The site on this DUF5615 domain-containing protein posed a problem of shape as much as charge. Glycines left stretches of its backbone exposed, small hydrophobic patches lay between them, and arginines lined the edges. A binder had to cover this mixed surface while accommodating its polar groups. The starting minibinder, 75 residues long, approached it with two helices.

Target sequence: MNLDFLIDECLHRRLVDLAAARGHLAEHVVRLGLAGTPDGLIAGAAVGRGAVLVTNNRRDFRRIYARLPRHPGLAVIVPNGPLALQARLFEGLMIHLEDHAPADCLVEIDAAGAVTLEPWSAARSD

Starting binder sequence: MREGETEEERKERLKREEAKILPRYFKVVVEDIIEDERKKAGELGEESLKKIMRETAIAAVLLGQRRRRFLRKLQ

Modelled complex:
């Protein structure tokens, strides 16, 4: 299936190419002129685009996404690391999400490549 | 498209539904924009307010023009 990704500035721009190689759409926040902007604005861009936000910054984005009534998904590459690590983990993330819809979920991939996908509470939308 | 609905009627219905949902997203985004500036600047002086206004306008564009794929799935 075709996914949309928005890749946060903490992650390498080349990840856009990896998404394209698997038939997905992706964009990097630098290309959108959103580098250095508040995390809420980046979340707004992801929502407006219908894109899964891919980031290394779990805490700040988790706080924002908890307040959204619905969202396309928040995907976290947990470890910090060079492009090679980011690419390996992003590939594993995409493979998982091709079979498990990310909307309204917190998705995490750890250093071992283990993916978790956790549905979000809708309490704030109530 | 709902049965019997013209393309113009569908466009109007989707606009009304977007108008109901969009303010909730906008509130979350703008509150974060303000809080981020407060953390960085401490006090919200004139330059901070100009930055907040600019970023708020960007948020409106991002949510208003690009939400059609995702927000329409919520109906």
């Amino acid at each position: 299936m075709n996914l949309d990704f928005l890749i946060d500035e903490c992650l390498h721009r080349r990840l856009v190419d990896l998404a394209a190689a698997r038939g997905h759409l992706a964009e990097h926040v630098v290309r959108l002129g959103l580098a250095g902007t508040p995390d809420g604005l980046i979340a707004g861009a992801a929502v407006g685009r219908g894109a899964v936000l891919v980031t290394n910054n779990r805490r700040d984005f988790r706080r924002i996404y908890a307040r959204l009534p619905r969202h396309p998904g928040l995907a976290v590459i947990v470890p910090n690391g060079p492009l090679a690590l980011q690419a390996r983990l992003f590939e594993g993330l995409m493979i998982h999400l091709e079979d498990h819809a990310p909307a309204d979920c917190l998705v995490e991939i750890d250093a071992a490549g283990a993916v978790t996908l956790e549905p979000w509470s809708a309490a704030r939308s109530d | 498209m709902r049965e019997g609905e013209t393309e113009e009627e569908r466009k109007e219905r989707l606009k009304r539904e977007e108008a109901k949902i969009l303010p909730r997203y906008f509130k979350v985004v703008v509150e974060d924009i303000i809080e981020d500036e407060r953390k960085k600047a401490g006090e919200l002086g004139e330059e901070s307010l100009k930055k907040i206004m600019r970023e708020t306008a960007i948020a409106a564009v991002l949510l208003g023009q690009r939400r059609r794929r995702f927000l329409r799935k919520l109906q």

All structures and binding effects described here were predicted by computation, not measured. Each step made substitutions in the incumbent, the best binder up to that point, and was compared with it.

## Step 1: Glu31→Arg + Leu62→Ala

With Glu31→Arg + Leu62→Ala, the binder was predicted to hold the target far less firmly. In the first helix, Glu31 had formed a salt bridge with target Arg67; in the second, Leu62 had rested on target Leu41 and Ala45. The variant could not be placed reliably, so charge repulsion and lost hydrophobic bulk were both possible causes.

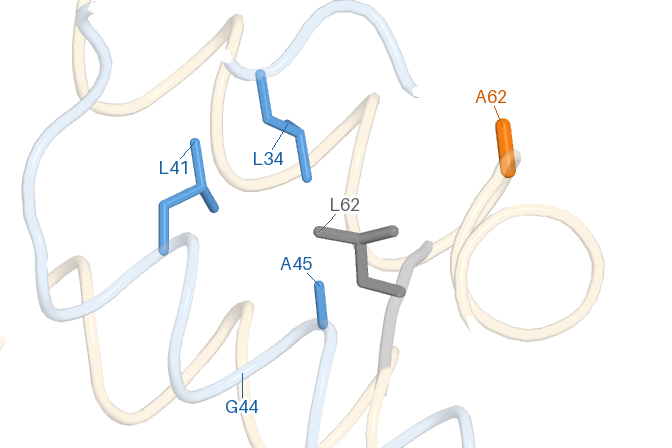
Leu62→Ala near target Leu41 and Ala45, with the variant superimposed on the earlier pose (old side chain gray, new orange, target residues blue). Each close-up shows one of several predicted models, with close polar atoms joined by dashes; some don't hold up in repeat predictions, and the text doesn't count them.

## Step 2: Asp32→Ala

Our calculations indicated that Asp32→Ala strongly disfavored complex formation. Asp32, in the first helix, had hydrogen-bonded to the backbone of target Gly40 and lain against that residue and Ile64. Alanine kept only the Ile64 contact, and binder Arg69 lost its salt bridge to target Asp4. The short carboxylate probably anchored the helix on exposed backbone, which a methyl group could not do.

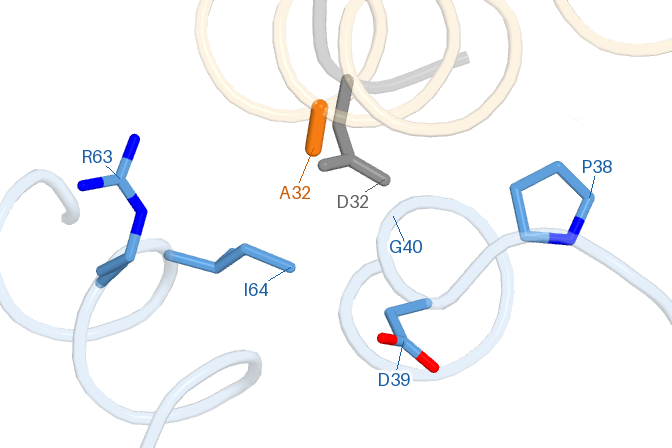
Asp32→Ala beside target Gly40 and Ile64.

## Step 3: Ala59→Phe

Predicted binding suffered with Ala59→Phe. Alanine, in the second helix, had only grazed target Leu41. The ring reached both Leu41 and Gly44, but binder Leu63 lost its contacts with target Gly44 and Val47, suggesting that the added bulk displaced useful packing.

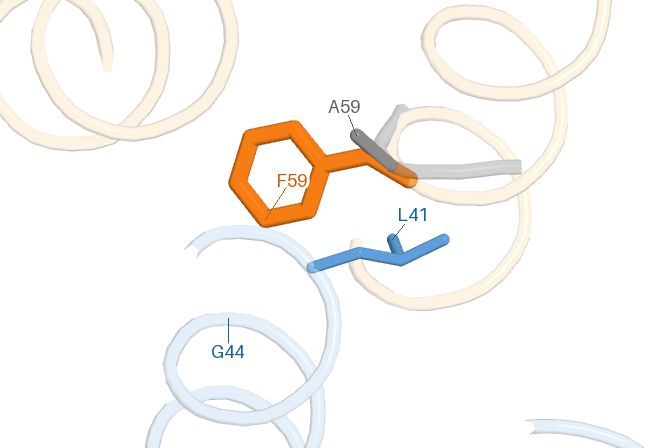
Ala59→Phe beside target Leu41 and Gly44.

## Step 4: Arg69→Met

The sequence containing Arg69→Met bound with essentially unchanged tightness in the model. Methionine gave up the salt bridge to target Asp4 and found no lasting partner, while binder Leu74 gained contact with target Ala103. That ion pair appeared dispensable, but the incumbent was retained.

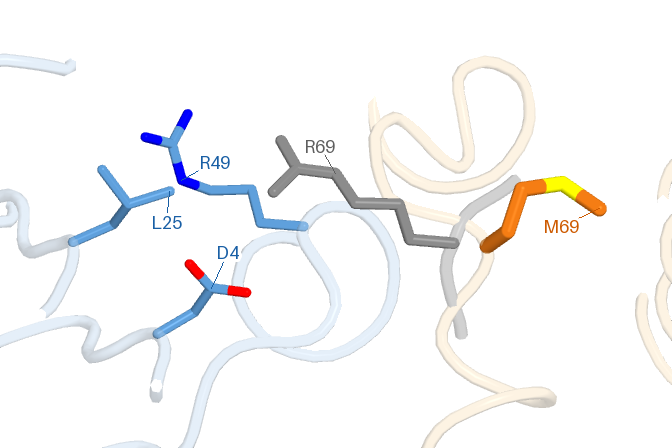
Arg69→Met near target Asp4 and Arg49.

## Step 5: Leu44→Pro + Glu55→Arg

The computed outcome for Leu44→Pro + Glu55→Arg was a loss. Loop position 44 made no stable target contact either way, and Arg55 lay against target Pro38 and Leu41 as glutamate had. The contacts offered no explanation, although proline might have strained the loop or the added positive charge suited this arginine-rich target poorly.

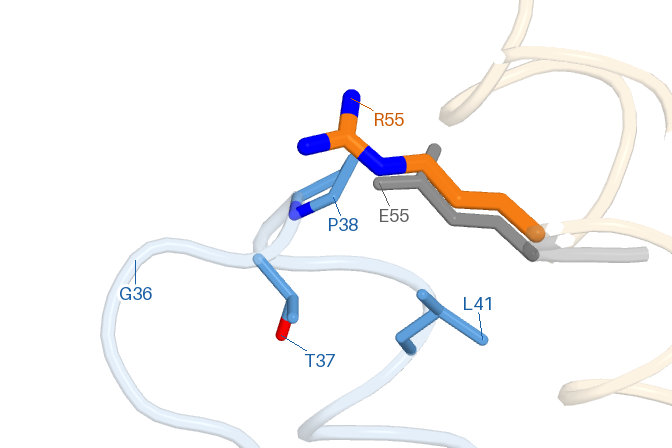
Glu55→Arg beside target Pro38 and Leu41.

## Step 6: Glu31→Asp + Asp36→Asn

The Glu31→Asp + Asp36→Asn variant was predicted to bind about as well as the incumbent and was not adopted. The shorter acid still paired with target Arg67, and Asn36 still rested on target Pro38. Both conservative substitutions thus preserved their positions' roles in the first helix.

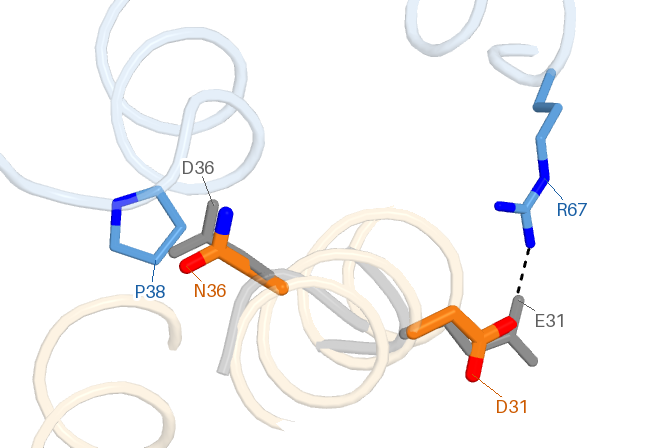
Glu31→Asp and Asp36→Asn with target Arg67 and Pro38.

## Step 7: Glu55→Tyr + Leu62→Phe

With Glu55→Tyr + Leu62→Phe, the modelled binder held the target more firmly and became the incumbent. Tyr55 kept the contacts with target Pro38 and Leu41 and added Thr37. Phe62 retained target Ala45 but exchanged Leu41 for Leu34. Broad aromatic faces plausibly covered this largely nonpolar patch better, though neither substitution could be credited alone.

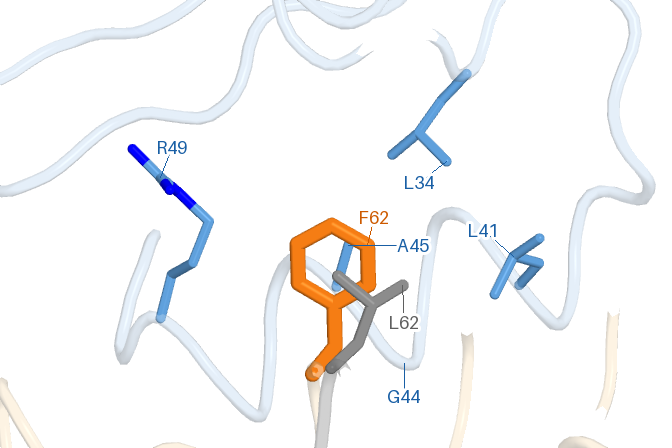
Leu62→Phe among target Leu34, Leu41 and Ala45.

## Step 8: Arg66→Ala

The calculations indicated that Arg66→Ala favored complex formation, and it was carried forward. Arg66 had no persistent target contact in the incumbent, whereas alanine settled against target Val47. Binder Phe62 also reached target Arg49, and binder Ile21 reached target Pro69. A small side chain probably let the second helix sit closer, even though binder Arg69 now approached the like charge of target Arg49.

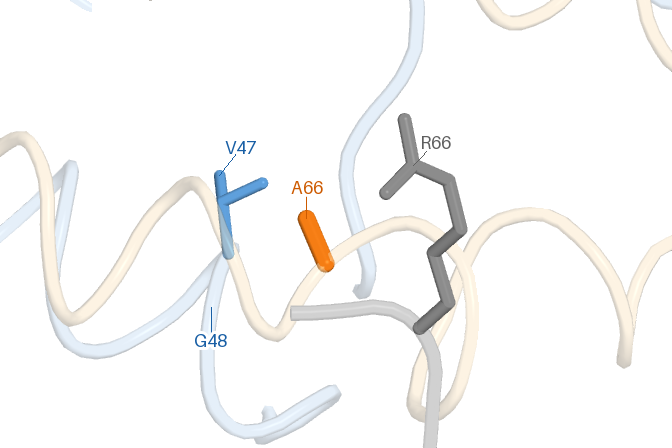
Arg66→Ala near target Val47 and Gly48, with the old binder superimposed on the new pose.

## Step 9: Arg24→Glu + Tyr25→Thr

Predicted binding improved with Arg24→Glu + Tyr25→Thr, and the variant became the incumbent. Position 24 stayed against target Pro69. Tyr25 had spanned target Val47, Leu68, Pro69 and Arg70 and hydrogen-bonded to the Arg70 backbone, while threonine touched only Val47. However, binder Phe70 gained target Val47, and binder Lys73 formed a hydrogen bond to the backbone of target Gly50. Removing the ring may have allowed this repacking, or the acid may have suited the basic surroundings; the effects were not separated.

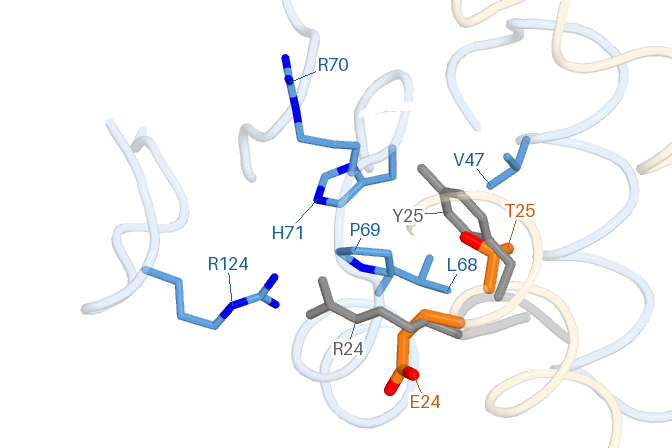
Arg24→Glu and Tyr25→Thr beside target Val47, Leu68, Pro69 and Arg70.

## Step 10: Gln65→Tyr + Arg69→Asp

The sequence containing Gln65→Tyr + Arg69→Asp was computed to bind more loosely. Gln65 had skimmed target Gly48, and Arg69 had lain against target Arg49; neither replacement engaged the target. Charge reversal therefore yielded no salt bridge, and binder Thr25, Val29 and Leu63 lost packing elsewhere.

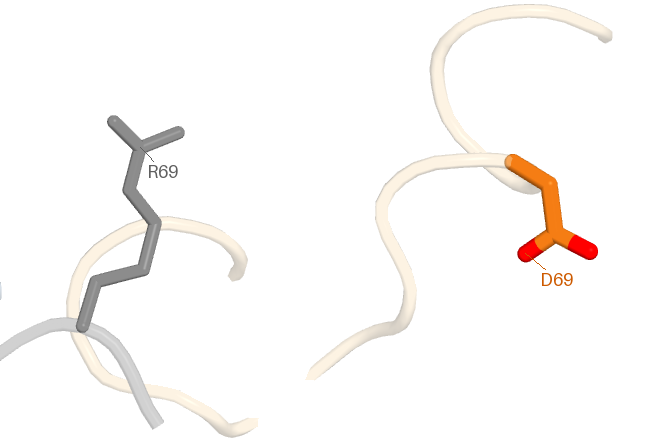
Arg69→Asp, with the old binder superimposed on the new pose and no target residue near enough to draw.

## Step 11: Ile58→Leu

The predicted outcome for Ile58→Leu was a wash, leaving the incumbent in place. Both isomers packed against target Leu41 from the second helix, so hydrophobic character seemed to matter more than branching.

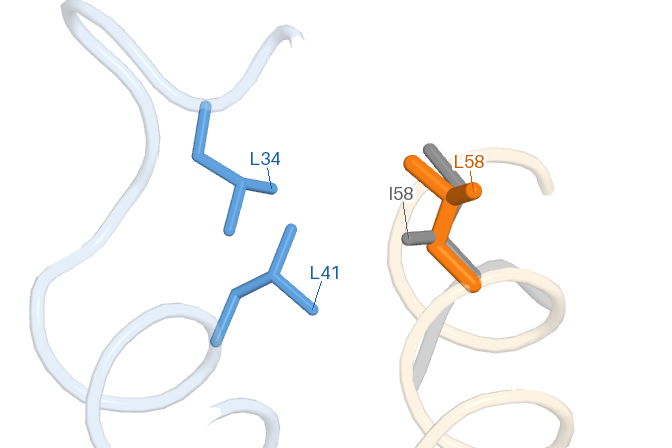
Ile58→Leu near target Leu34 and Leu41.

## Step 12: Glu17→Asp + Glu31→Asp

The Glu17→Asp + Glu31→Asp variant bound about as well in the calculations and was not kept. Position 17 formed no lasting target contact with either acid. Asp31 this time only brushed target Arg67, suggesting that a close salt bridge was not essential.

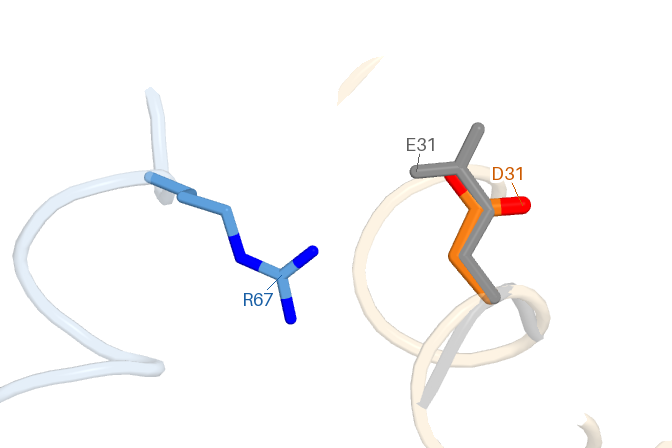
Glu31→Asp near target Arg67.

## Step 13: Asp36→Asn + Ala66→Glu

With Asp36→Asn + Ala66→Glu, the binder was predicted to hold the target far less firmly. Asn36 stayed on target Pro38, but Glu66 met target Gly48 instead of Val47, and binder Ile33 lost target Leu41. Since Asn36 had been tolerated in step 6, suspicion fell on the larger, charged residue at 66, though it was not tested alone.

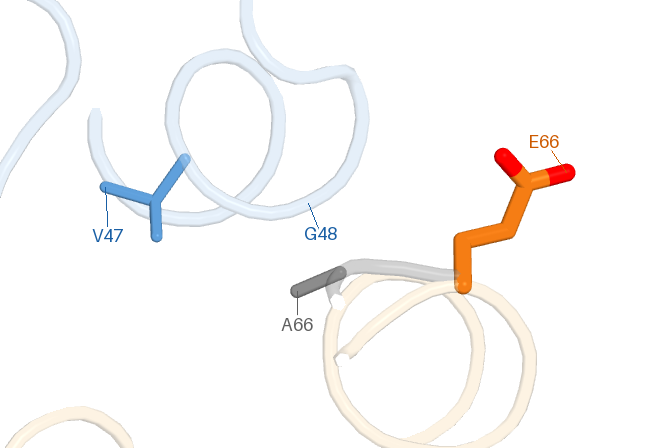
Ala66→Glu beside target Val47 and Gly48.

## Step 14: Gln65→Glu

Our calculations found Gln65→Glu roughly neutral toward complex formation, and it was not adopted. Both side chains merely skimmed target Gly48, as expected of a peripheral position. Elsewhere, a new salt bridge between binder Glu18 and target Arg70 accompanied mixed gains and losses in packing.

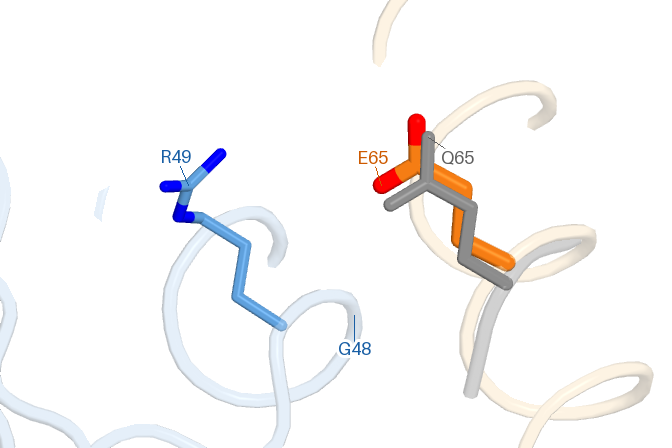
Gln65→Glu near target Gly48 and Arg49.

## Step 15: Phe70→Tyr

Modelled binding suffered with Phe70→Tyr. Late in the second helix, Phe70 had nestled among target Val47, Gly50, Arg70, His71 and Pro72, yet tyrosine held none of these contacts. The niche apparently could not accommodate the hydroxyl. New hydrogen bonds from binder Arg69 to the backbone of target Val47 and Gly48 did not compensate.

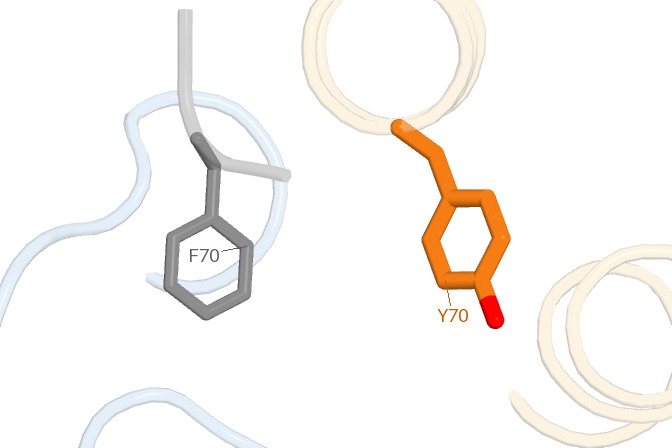
Phe70→Tyr, with the old binder superimposed on the new pose and no target residue within drawing range.

## Step 16: Asp32→Glu + Ala66→Pro

The sequence containing Asp32→Glu + Ala66→Pro was predicted to bind more loosely. Glu32 gained salt bridges with target Arg63 and Arg67 but surrendered the backbone hydrogen bond to target Gly40. Pro66 lost target Val47 and may have distorted its helix. Either substitution could have outweighed the new ion pairs.

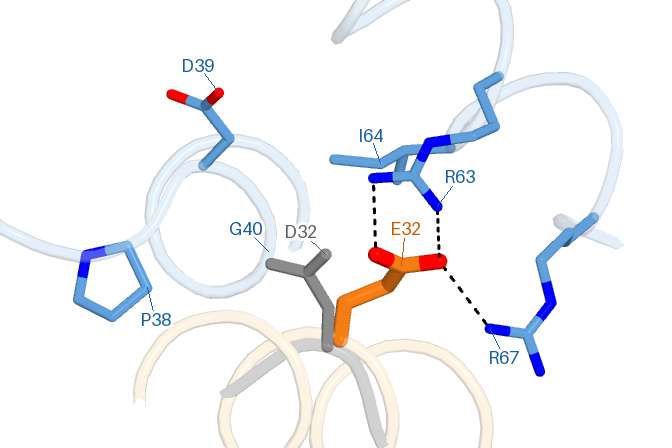
Asp32→Glu among target Gly40, Arg63, Ile64 and Arg67.

## Step 17: Gln65→His + Ala66→Tyr

The computed outcome for Gln65→His + Ala66→Tyr was a loss. His65 remained marginal at target Gly48, while Tyr66 lay on Gly48 in place of alanine's contact with Val47. Binder Thr25 and Leu63 also lost packing, consistent with a bulky ring holding the helix away, though histidine could have contributed.

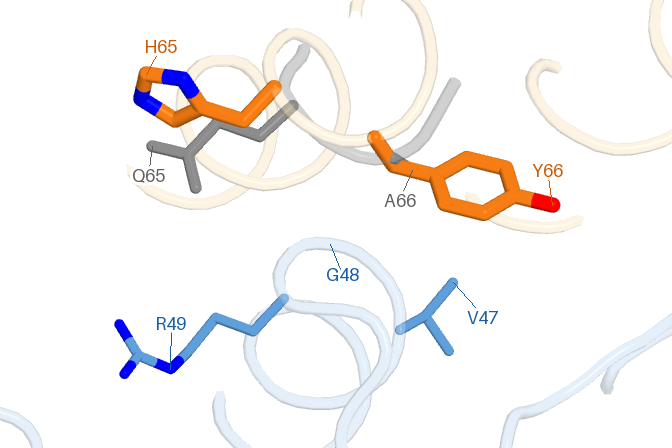
Gln65→His and Ala66→Tyr beside target Val47, Gly48 and Arg49.

## Step 18: Ile21→Val + Leu74→Lys

The Ile21→Val + Leu74→Lys variant was predicted to bind worse. Both original residues had packed against target Arg70; valine continued to, but lysine did not. Binder Lys73 also lost its salt bridge to target Asp4. A cation beside arginine seemed the likelier liability, although the pairing left this unproven.

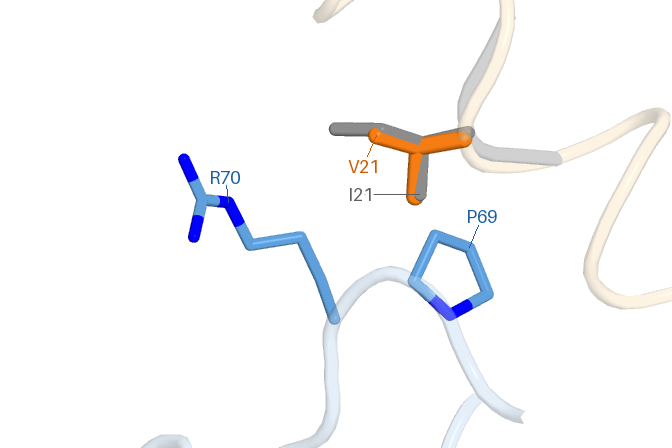
Ile21→Val beside target Pro69 and Arg70.

## Step 19: Tyr55→Gln + Ala66→Tyr

With Tyr55→Gln + Ala66→Tyr, the modelled binder held the target less firmly. Gln55 kept target Pro38 and Leu41 but lost Thr37. Tyr66 touched target Val47 and Gly48 and formed a backbone-to-backbone hydrogen bond with the latter, while binder Thr25 and Phe70 both lost Val47. Reduced aromatic cover at 55, crowding at 66, or both may have been responsible.

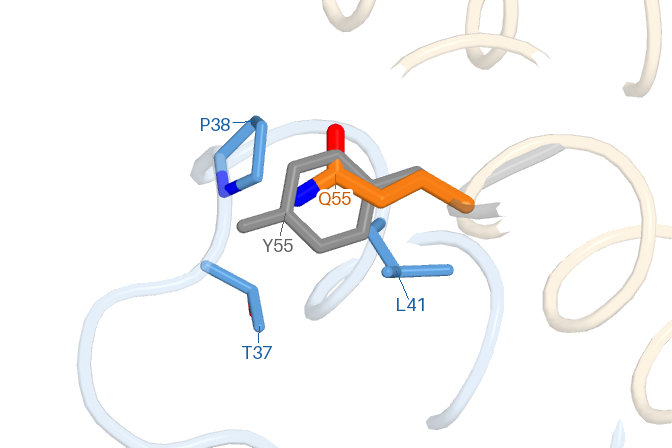
Tyr55→Gln beside target Thr37, Pro38 and Leu41.

## What the predictions favored

The best design overall emerged from step 9 and carried Arg24→Glu + Tyr25→Thr + Glu55→Tyr + Leu62→Phe + Arg66→Ala. It was predicted to bind far better than the starting binder, with a confidently modelled interface.

Final binder sequence: MREGETEEERKERLKREEAKILPETFKVVVEDIIEDERKKAGELGEESLKKIMRYTAIAAVFLGQARRRFLRKLQ

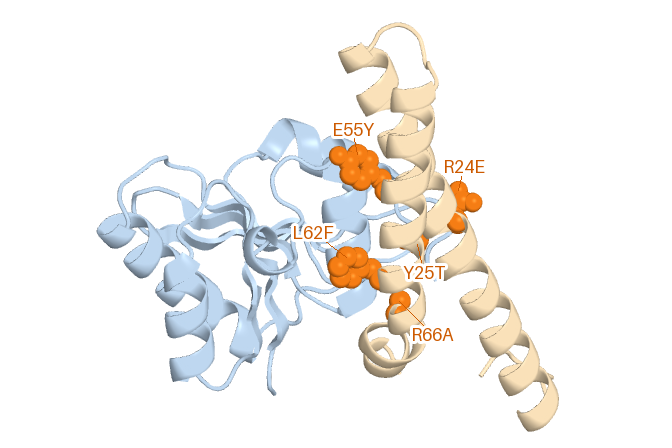
The final complex, with the target pale blue, the binder pale orange and side chains differing from the start shown as orange spheres.

On the binder's first helix, the predictions favored aspartate at 32, reaching the backbone of target Gly40, and an acid of either length at 31, near target Arg67. Glu24 and Thr25 were favored as a pair. On the second helix, they favored the aromatic pair Tyr55 and Phe62 over the patch around target Leu34, Pro38, Leu41 and Ala45, with an aliphatic residue at 58. Alanine suited 66, against target Val47, and phenylalanine suited the niche at 70, with leucine retained at 74 beside target Arg70.

The clearest things to avoid were removing the Asp32 side chain, a large ring at 59 and a hydroxyl on the ring at 70. Variants with large, charged or helix-breaking residues at 66, or new positive charges at 31, 55 or 74, also fared worse, though mostly alongside other substitutions. Overall, the predictions favored close nonpolar fit and a well-placed backbone hydrogen bond over additional salt bridges.